Designing an antibody Fv against a polyketide cyclase from Actinomycetes

Target sequence: MTVLHTTFTLERTYPAAPERVFAAWSDPAAKARWFVPDGTHGLDFRVGGTETVDARGPDGTMLSVVSTYHDIVPDQRIVYSTTLSGGQALATVSVTTVELQEEGEGTRLVLTEQGTFLDGAEKPEWREQGTGDWLDRLGDALK

Starting Fv, numbered sequentially along each chain: VH: QVQLVQSGAEVKKPGASVKVSCKAFGYTFTDSLIHWVRQAPGQGLEWVGWIDPDDGETNYAQKFQGRVTMTRDTSISTAYMELSRLRSDDTAVYYCARLASFTSDKTIWGQGTMVTVSS VL: DIQMTQSPSSVSASVGDRVTIACRASESFFSFFNWYQQRPGKAPQLLIYAADNLASGVPSRFSGSGSGTDFTLTINSLQPEDFATYYCQQYRFDTATFGGGTKLEIK

Computed backbone of the complex, before any changes:
Amino acid sequence: MTVLHTTFTLERTYPAAPERVFAAWSDPAAKARWFVPDGTHGLDFRVGGTETVDARGPDGTMLSVVSTYHDIVPDQRIVYSTTLSGGQALATVSVTTVELQEEGEGTRLVLTEQGTFLDGAEKPEWREQGTGDWLDRLGDALK
Amino acid sequence: QVQLVQSGAEVKKPGASVKVSCKAFGYTFTDSLIHWVRQAPGQGLEWVGWIDPDDGETNYAQKFQGRVTMTRDTSISTAYMELSRLRSDDTAVYYCARLASFTSDKTIWGQGTMVTVSS
Amino acid sequence: DIQMTQSPSSVSASVGDRVTIACRASESFFSFFNWYQQRPGKAPQLLIYAADNLASGVPSRFSGSGSGTDFTLTINSLQPEDFATYYCQQYRFDTATFGGGTKLEIK
């Protein structure tokens, strides 16, 4: 049994105003397209609301990502916590902060995540890389 | 012992259908997906799709949509893959399998079923 | 659909050699990478799951590494039984994709 704790920060610049970047997060149809193109996605974007992603893993076990939104400042900041589970086994718990700052005609996005990784079910390196790929897909969607 | 046992080789003409069976032994049939993977002679592995034996839900590779049907009979712990409108390039060994997950290396492959499509 | 590029398609090597096989996927989020060995006339057998975990009973001369979209299988000190075809495989959400395969032949 193992427990690992991590923190990482990722930064991206997008050629879209903060309002448009924020809308890509806040609108369920928009977010589903770039965040989870292949899975089942639900989003209740409000403080106290939840976001869910479900997919059937290779053995039939449901892979489930559940986020809860704790703080939302329109066009500026989003804070949420997330669990990743396979079946009934918890793999990861994390807290994520997304900050948007106007930069010229575009946006500088800074994502900071702190995570607790249980029993090697998910590796921190995979989470950081996957989050980076995810932010790159957001960039593609804003073009 | 845990195994998947498949039906025997088939020879078919173009335009026909084939149905391959896969019987599970040694584990609870409804606890895991059954994947179907084929391999043409001298070629690589190609995923066809999966069936969830618990509820019968399926997911097929886009290439096989409209030509493949996967079913199961839980009373005899058996999965089936039917491929219709056969072409010569469907000639392959068809495997059923349980694949690894991020938390489990438990895999089982059937022995394979050779399906030959020739005129 | 995920695209998988596996290289090289074949390699000739001698017993005792070190061989590295590469796979690249077009997408990485919520995915699992596995490596399989297939001997002629046999079903594939799992070598590596979740990128770098050895499957039960697999010798330690096999190792997997990589992250994101780039993955490698390394065989240290090749043995006669290692001459086979190797496949990478990605499972992403609810679909699987195999690489094109690498045939490892005796030099």

All structures and outcomes here are computed predictions about the interface, not measurements.

We begin with heavy L33R/E57P. Heavy Leu33 rests against the target's Arg56, Pro58, Asp59 and Gly60, and heavy Glu57 forms a salt bridge with that arginine. Is the variant predicted to bind less well than the start, our incumbent? Yes, far less well. No reliable bound structure emerges, though trading an acid for proline and adding a positive charge near target Arg56 plausibly turns attraction into repulsion.

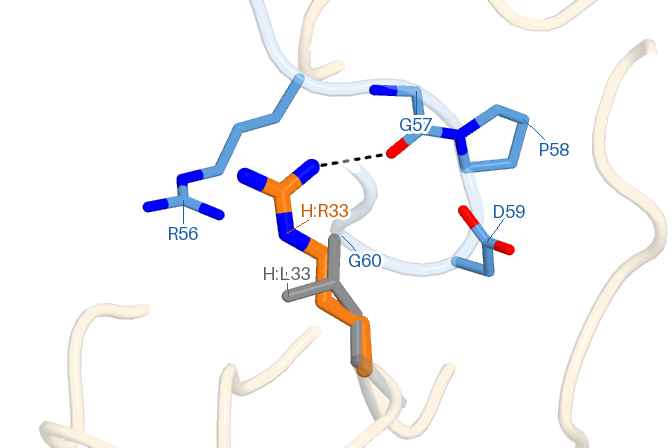
Heavy L33R beside target Arg56 to Gly60, with the old side chain gray, the new one orange and target residues blue. Throughout, dashed lines are the polar contacts of just the one model drawn; the text goes by what most predictions agree on, which may be fewer bonds.

What would you expect from heavy E57Q/F102L, which replaces the same glutamate and a phenylalanine touching target Leu63 and Ala121? Predicted binding hardly changes, and the incumbent stays. Heavy Gln57 hydrogen-bonds to target Arg56 and heavy Leu102 meets target Trp126, so the new contacts may offset those lost.

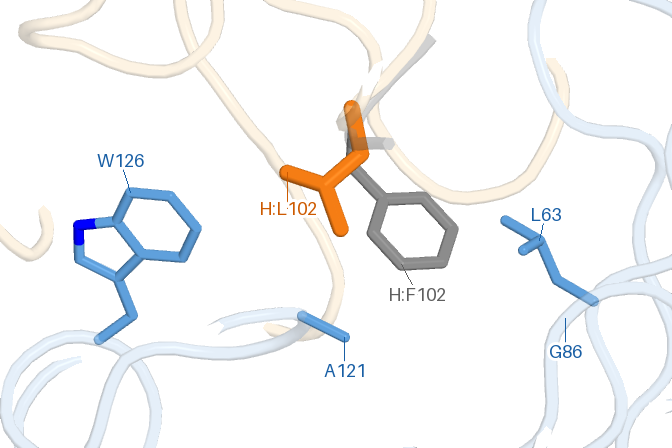
Heavy F102L near target Leu63, Ala121 and Trp126.

We need a binder at least as good as the incumbent. Does heavy L33W/H35D clear that bar, given that the leucine lies along target Arg56 to Gly60 and the histidine hydrogen-bonds to the backbone of target Pro58? No, the prediction falls far short, with no dependable placement. Tryptophan may be too bulky, and aspartate a poor partner for that backbone.

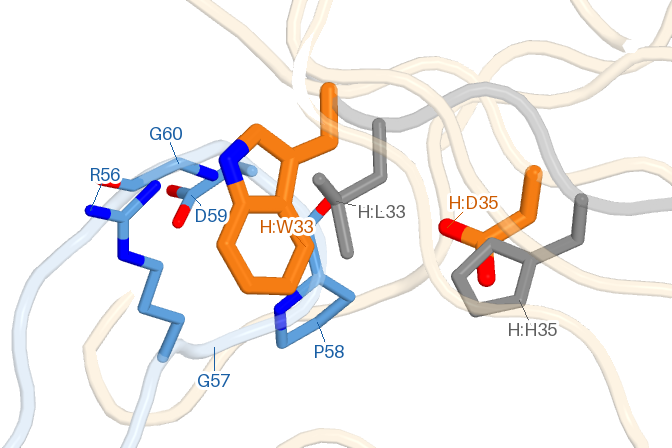
Heavy L33W/H35D beside target Arg56 to Gly60.

Which way does light F29W/D94G shift affinity? The phenylalanine contacts target Phe35 and Gly130, while the aspartate grazes target Asp38 and Arg56. Predicted affinity rises, and this becomes the incumbent. Light Trp29 keeps both partners and adds target Val65 and Trp134, suggesting a better-filled hydrophobic pocket. Light Gly94 only brushes target Arg56, but may also contribute.

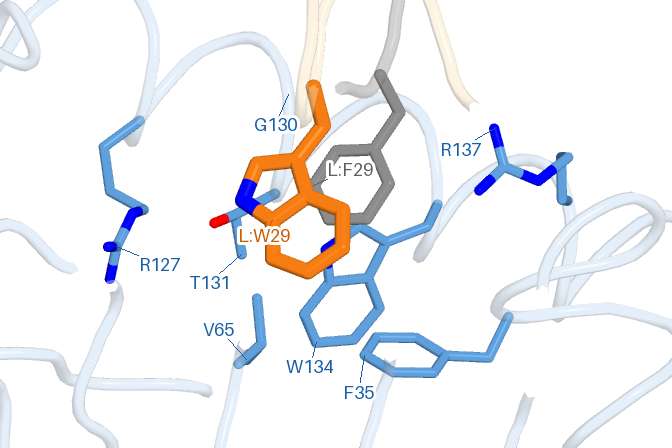
Light F29W among target Phe35, Val65, Gly130 and Trp134.

Does heavy L33A with light W29F bind less well? The leucine now lies against target Asp59 and Gly60, and the tryptophan occupies the pocket just described. Yes, modelled binding is much weaker, with no trustworthy structure. Since the start bound in the model with light Phe29, suspicion falls on alanine being too small.

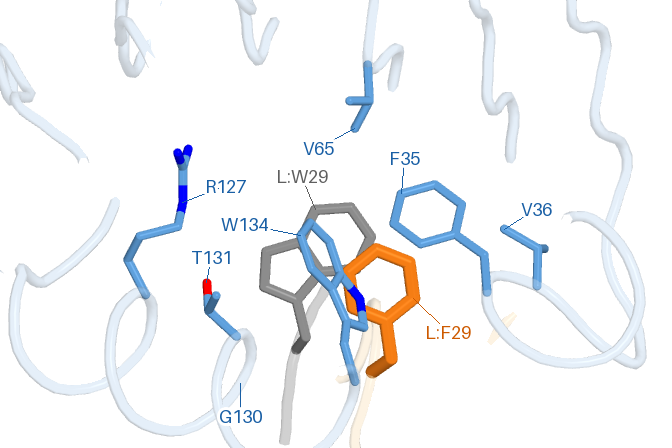
Light W29F near target Phe35, Val65 and Trp134.

What, if anything, should heavy A100V with light G94D do? The alanine skims target Pro58, and the glycine target Arg56. The pair is predicted to weaken binding. Both replacements keep those faint contacts, so nothing local explains it, although light Ala51 loses touch with target Trp126.

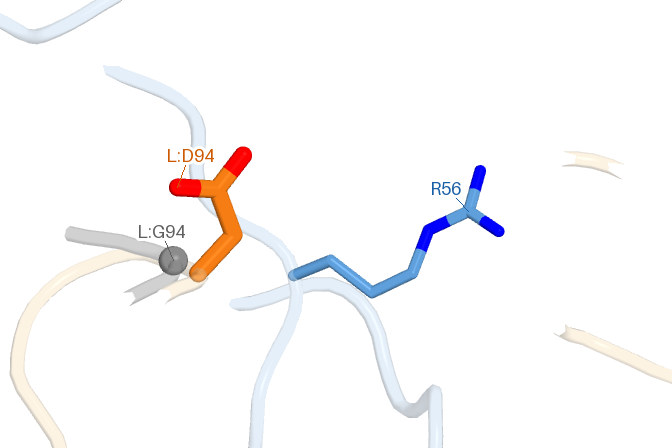
Light G94D beside target Arg56.

Can heavy F102W/T107S match the incumbent? In this third heavy-chain binding loop, the phenylalanine now touches only target Ala121, and the threonine has no lasting partner. Yes, the prediction surpasses it, and both mutations carry forward. Heavy Trp102 reaches target Leu63, Leu84, Gly86, Ala91 and Ala121. Heavy Ser107 remains unengaged, making the larger ring the likelier cause, though it is not tested alone.

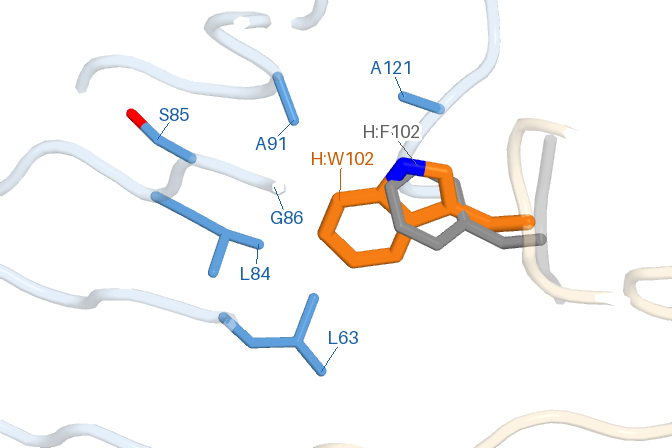
Heavy F102W among target Leu63, Leu84, Ala91 and Ala121.

In which direction does heavy A100P with light F30L move affinity? The alanine grazes target Pro58, and the phenylalanine contacts target Ala55, Leu63 and Val65. Computed affinity goes up, giving a new incumbent. Light Leu30 sits against target Val65 and Leu84. The proline makes little contact but may reshape its loop: heavy Ser101 draws back from target Pro58 and Asp59, heavy Trp102 gains target Glu122 and Trp126, and heavy Thr103 gains target Ala121.

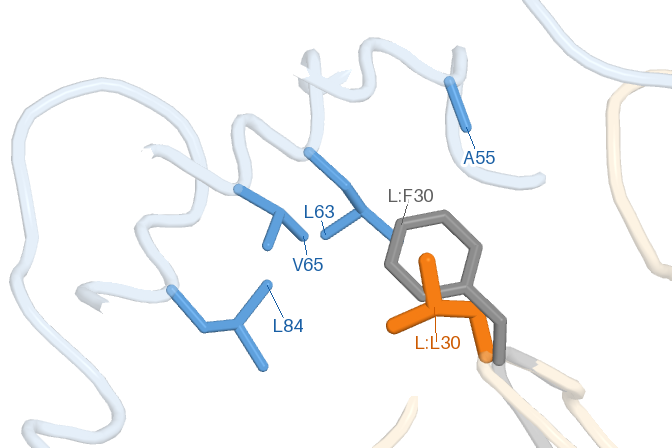
Light F30L among target Ala55, Leu63, Val65 and Leu84.

Heavy Ser32 brushes target Asp59, and heavy Glu57 pairs with target Arg56. Does heavy S32N/E57Q bind less well? No, about as well in the prediction, and the incumbent stays. The asparagine remains peripheral and the glutamine again hydrogen-bonds to the arginine, suggesting that this particular charge is dispensable.

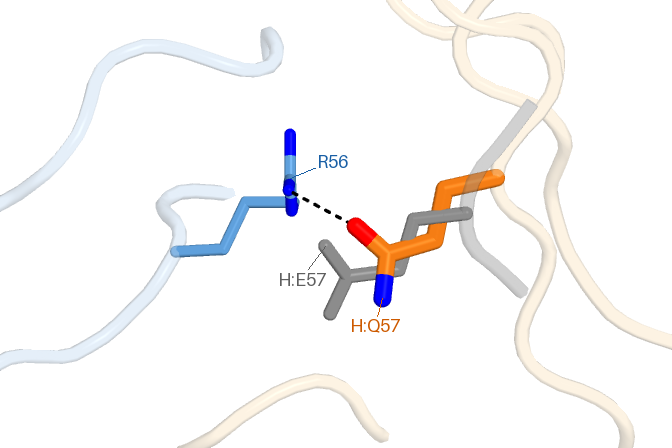
Heavy E57Q beside target Arg56.

What do you expect of light F32Y/D52W? The phenylalanine covers target Gly57, Pro58 and Leu63, and the aspartate forms a salt bridge with target Lys123. Predicted binding weakens. The tyrosine keeps the same partners, while the tryptophan lies against target Lys123 and Trp126, perhaps a poor exchange for the charge pair.

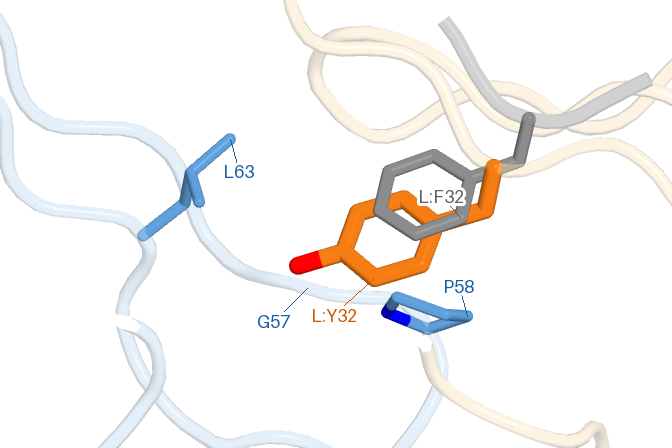
Light F32Y near target Gly57, Pro58 and Leu63.

This round pairs heavy L33V with light A51I. The leucine touches target Arg56, Pro58, Asp59 and Gly60, and the alanine target Trp126. Does the variant meet our bar? Yes, it roughly matches the incumbent in the model, without replacing it. The isoleucine keeps its partner, and the valine retains target Asp59 and Gly60, including a backbone hydrogen bond to the former. A modest branched side chain apparently suffices there.

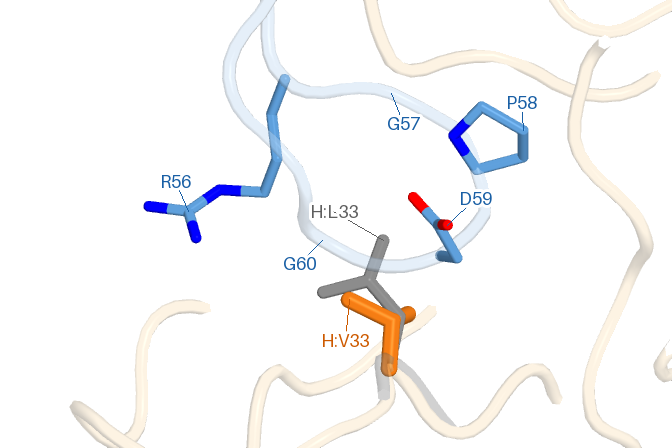
Heavy L33V beside target Arg56 to Gly60.

Where does light A51V/Y91M take affinity? The alanine touches target Trp126, while the tyrosine lies along target Arg56, Gly57 and Pro58, hydrogen-bonding to the backbone of the first two. Predicted affinity drops sharply. The valine preserves its contact, but the methionine touches only target Gly57 and Pro58 and makes neither hydrogen bond. With isoleucine already tolerated at light 51, losing the tyrosine is the likelier cause.

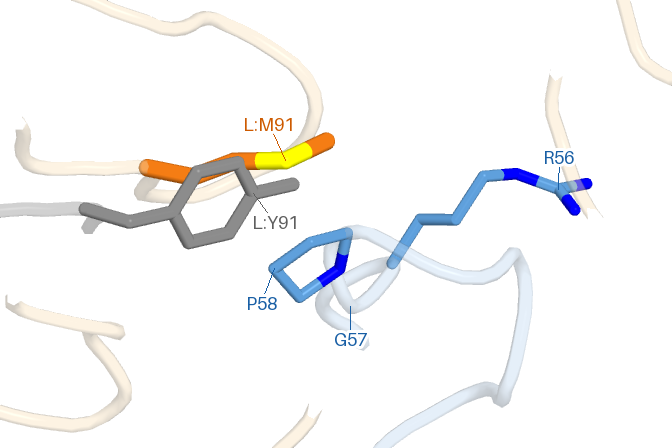
Light Y91M beside target Arg56, Gly57 and Pro58.

Light Ser31 skims target Trp126, and light Asn53 hydrogen-bonds to target Lys123. Is light S31D/N53H a weaker binder? Yes, by prediction. The aspartate stays marginal, the histidine merely grazes target Gly120 and Lys123, and light Ser28 loses its hydrogen bond to target Asp133. The missing polar links may explain the decline.

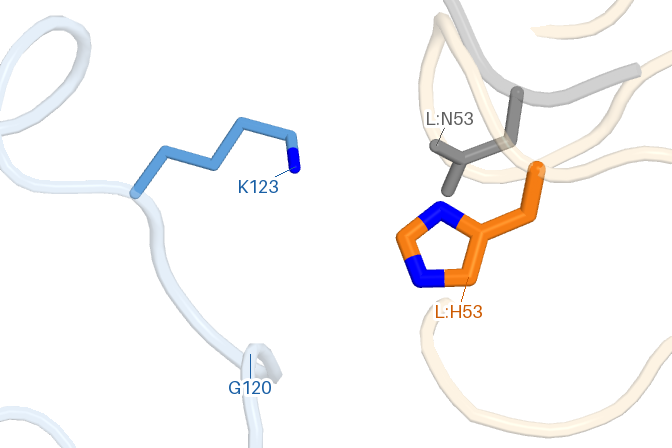
Light N53H near target Gly120 and Lys123.

What should heavy H35I with light Y91T do? Both old residues hydrogen-bond to the target's backbone, the histidine at Pro58 and the tyrosine at Arg56 and Gly57. Modelled binding weakens greatly. The isoleucine finds no stable partner and the threonine only touches target Pro58, again suggesting that those backbone bonds anchor the complex.

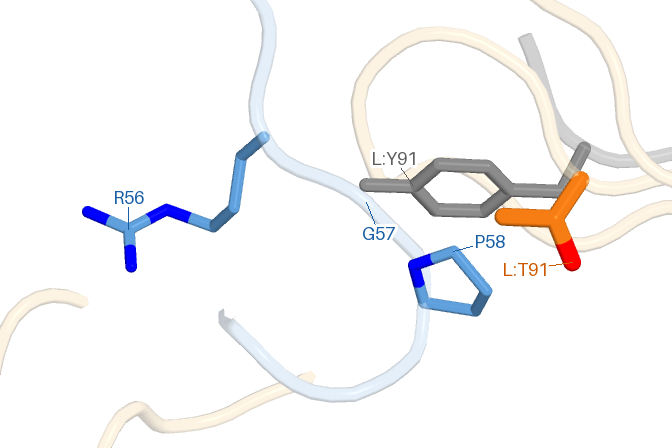
Light Y91T beside target Arg56, Gly57 and Pro58.

Does heavy W102F with light W29F hold up against the incumbent? Heavy Trp102 contacts target Leu84, Ala121, Glu122 and Trp126, and light Trp29 contacts target Phe35, Val53, Val65, Gly130 and Trp134. No, predicted binding falls short. Heavy Phe102 keeps only target Ala121, and light Phe29 meets target Val36 and Trp134. The smaller rings seem to underfill these sites, though their effects cannot be separated.

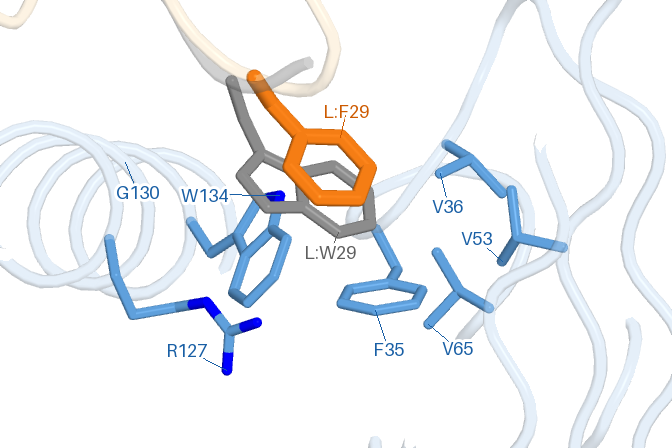
Light W29F among target Phe35, Val36, Val65 and Trp134.

Which way does heavy P100G with light D52Y push affinity? The proline brushes target Pro58, and the aspartate pairs with target Lys123. Computed affinity falls. The tyrosine touches target Lys123 and Trp126 and hydrogen-bonds to the backbone of target Gly120, but the salt bridge is gone. Glycine may also loosen the heavy loop, which loses contacts from its Trp102 and Thr103.

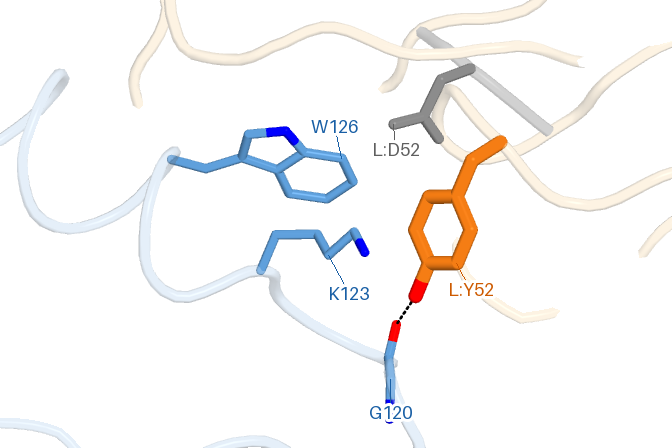
Light D52Y near target Gly120, Lys123 and Trp126.

Heavy Trp50 leans on target Arg56, and heavy Ser101 lies at the edge of target Pro58 and Asp59. Does heavy W50R/S101N bind less well? Yes, that is the prediction. The asparagine gains hydrogen bonds to target Asp59 and Thr61, but heavy Arg50 sits near target Arg56, where repulsion and lost packing probably outweigh them.

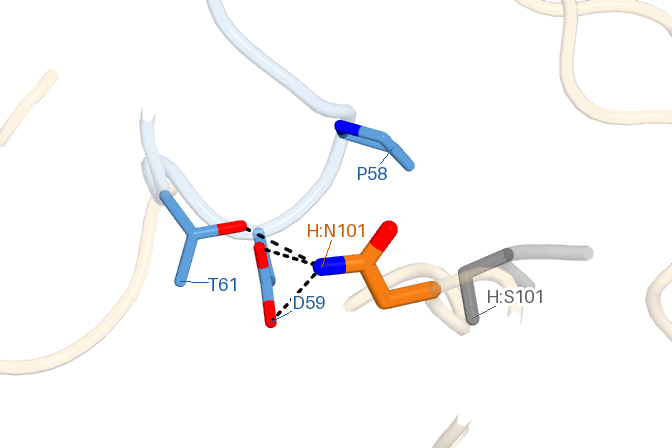
Heavy S101N near target Pro58, Asp59 and Thr61.

The best design is therefore that of round eight, carrying heavy A100P/F102W/T107S and light F29W/F30L/D94G. It is predicted to bind far better than the start, with moderate confidence in the modelled interface.

Its sequence: VH: QVQLVQSGAEVKKPGASVKVSCKAFGYTFTDSLIHWVRQAPGQGLEWVGWIDPDDGETNYAQKFQGRVTMTRDTSISTAYMELSRLRSDDTAVYYCARLPSWTSDKSIWGQGTMVTVSS VL: DIQMTQSPSSVSASVGDRVTIACRASESWLSFFNWYQQRPGKAPQLLIYAADNLASGVPSRFSGSGSGTDFTLTINSLQPEDFATYYCQQYRFGTATFGGGTKLEIK

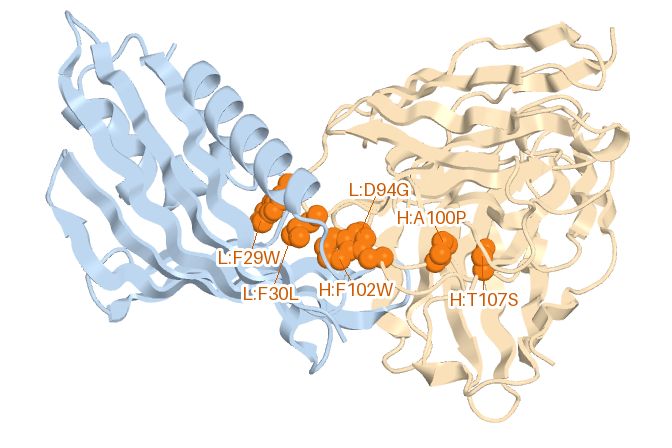
The final complex, with the target pale blue, the binder pale orange and side chains that differ from the start as orange spheres.

What, then, does this target want? Along its Arg56 to Gly60 stretch, the predictions favor backbone hydrogen bonds from light Tyr91 and heavy His35, and leucine or valine at heavy 33. Target Arg56 suits aromatic heavy Trp50 and acidic heavy Asp52, with glutamate or glutamine at heavy 57. For the hydrophobic patches, they favor tryptophans at light 29 and heavy 102, accompanied by light Leu30 and heavy Pro100, and for target Lys123, the polar pair light Asp52 and Asn53.

The predictions argue against positive charge near target Arg56, very small or bulky residues at heavy 33, aromatics at light 52, and giving up the backbone hydrogen bonds. Because the mutations come in pairs, each single-position preference remains an inference.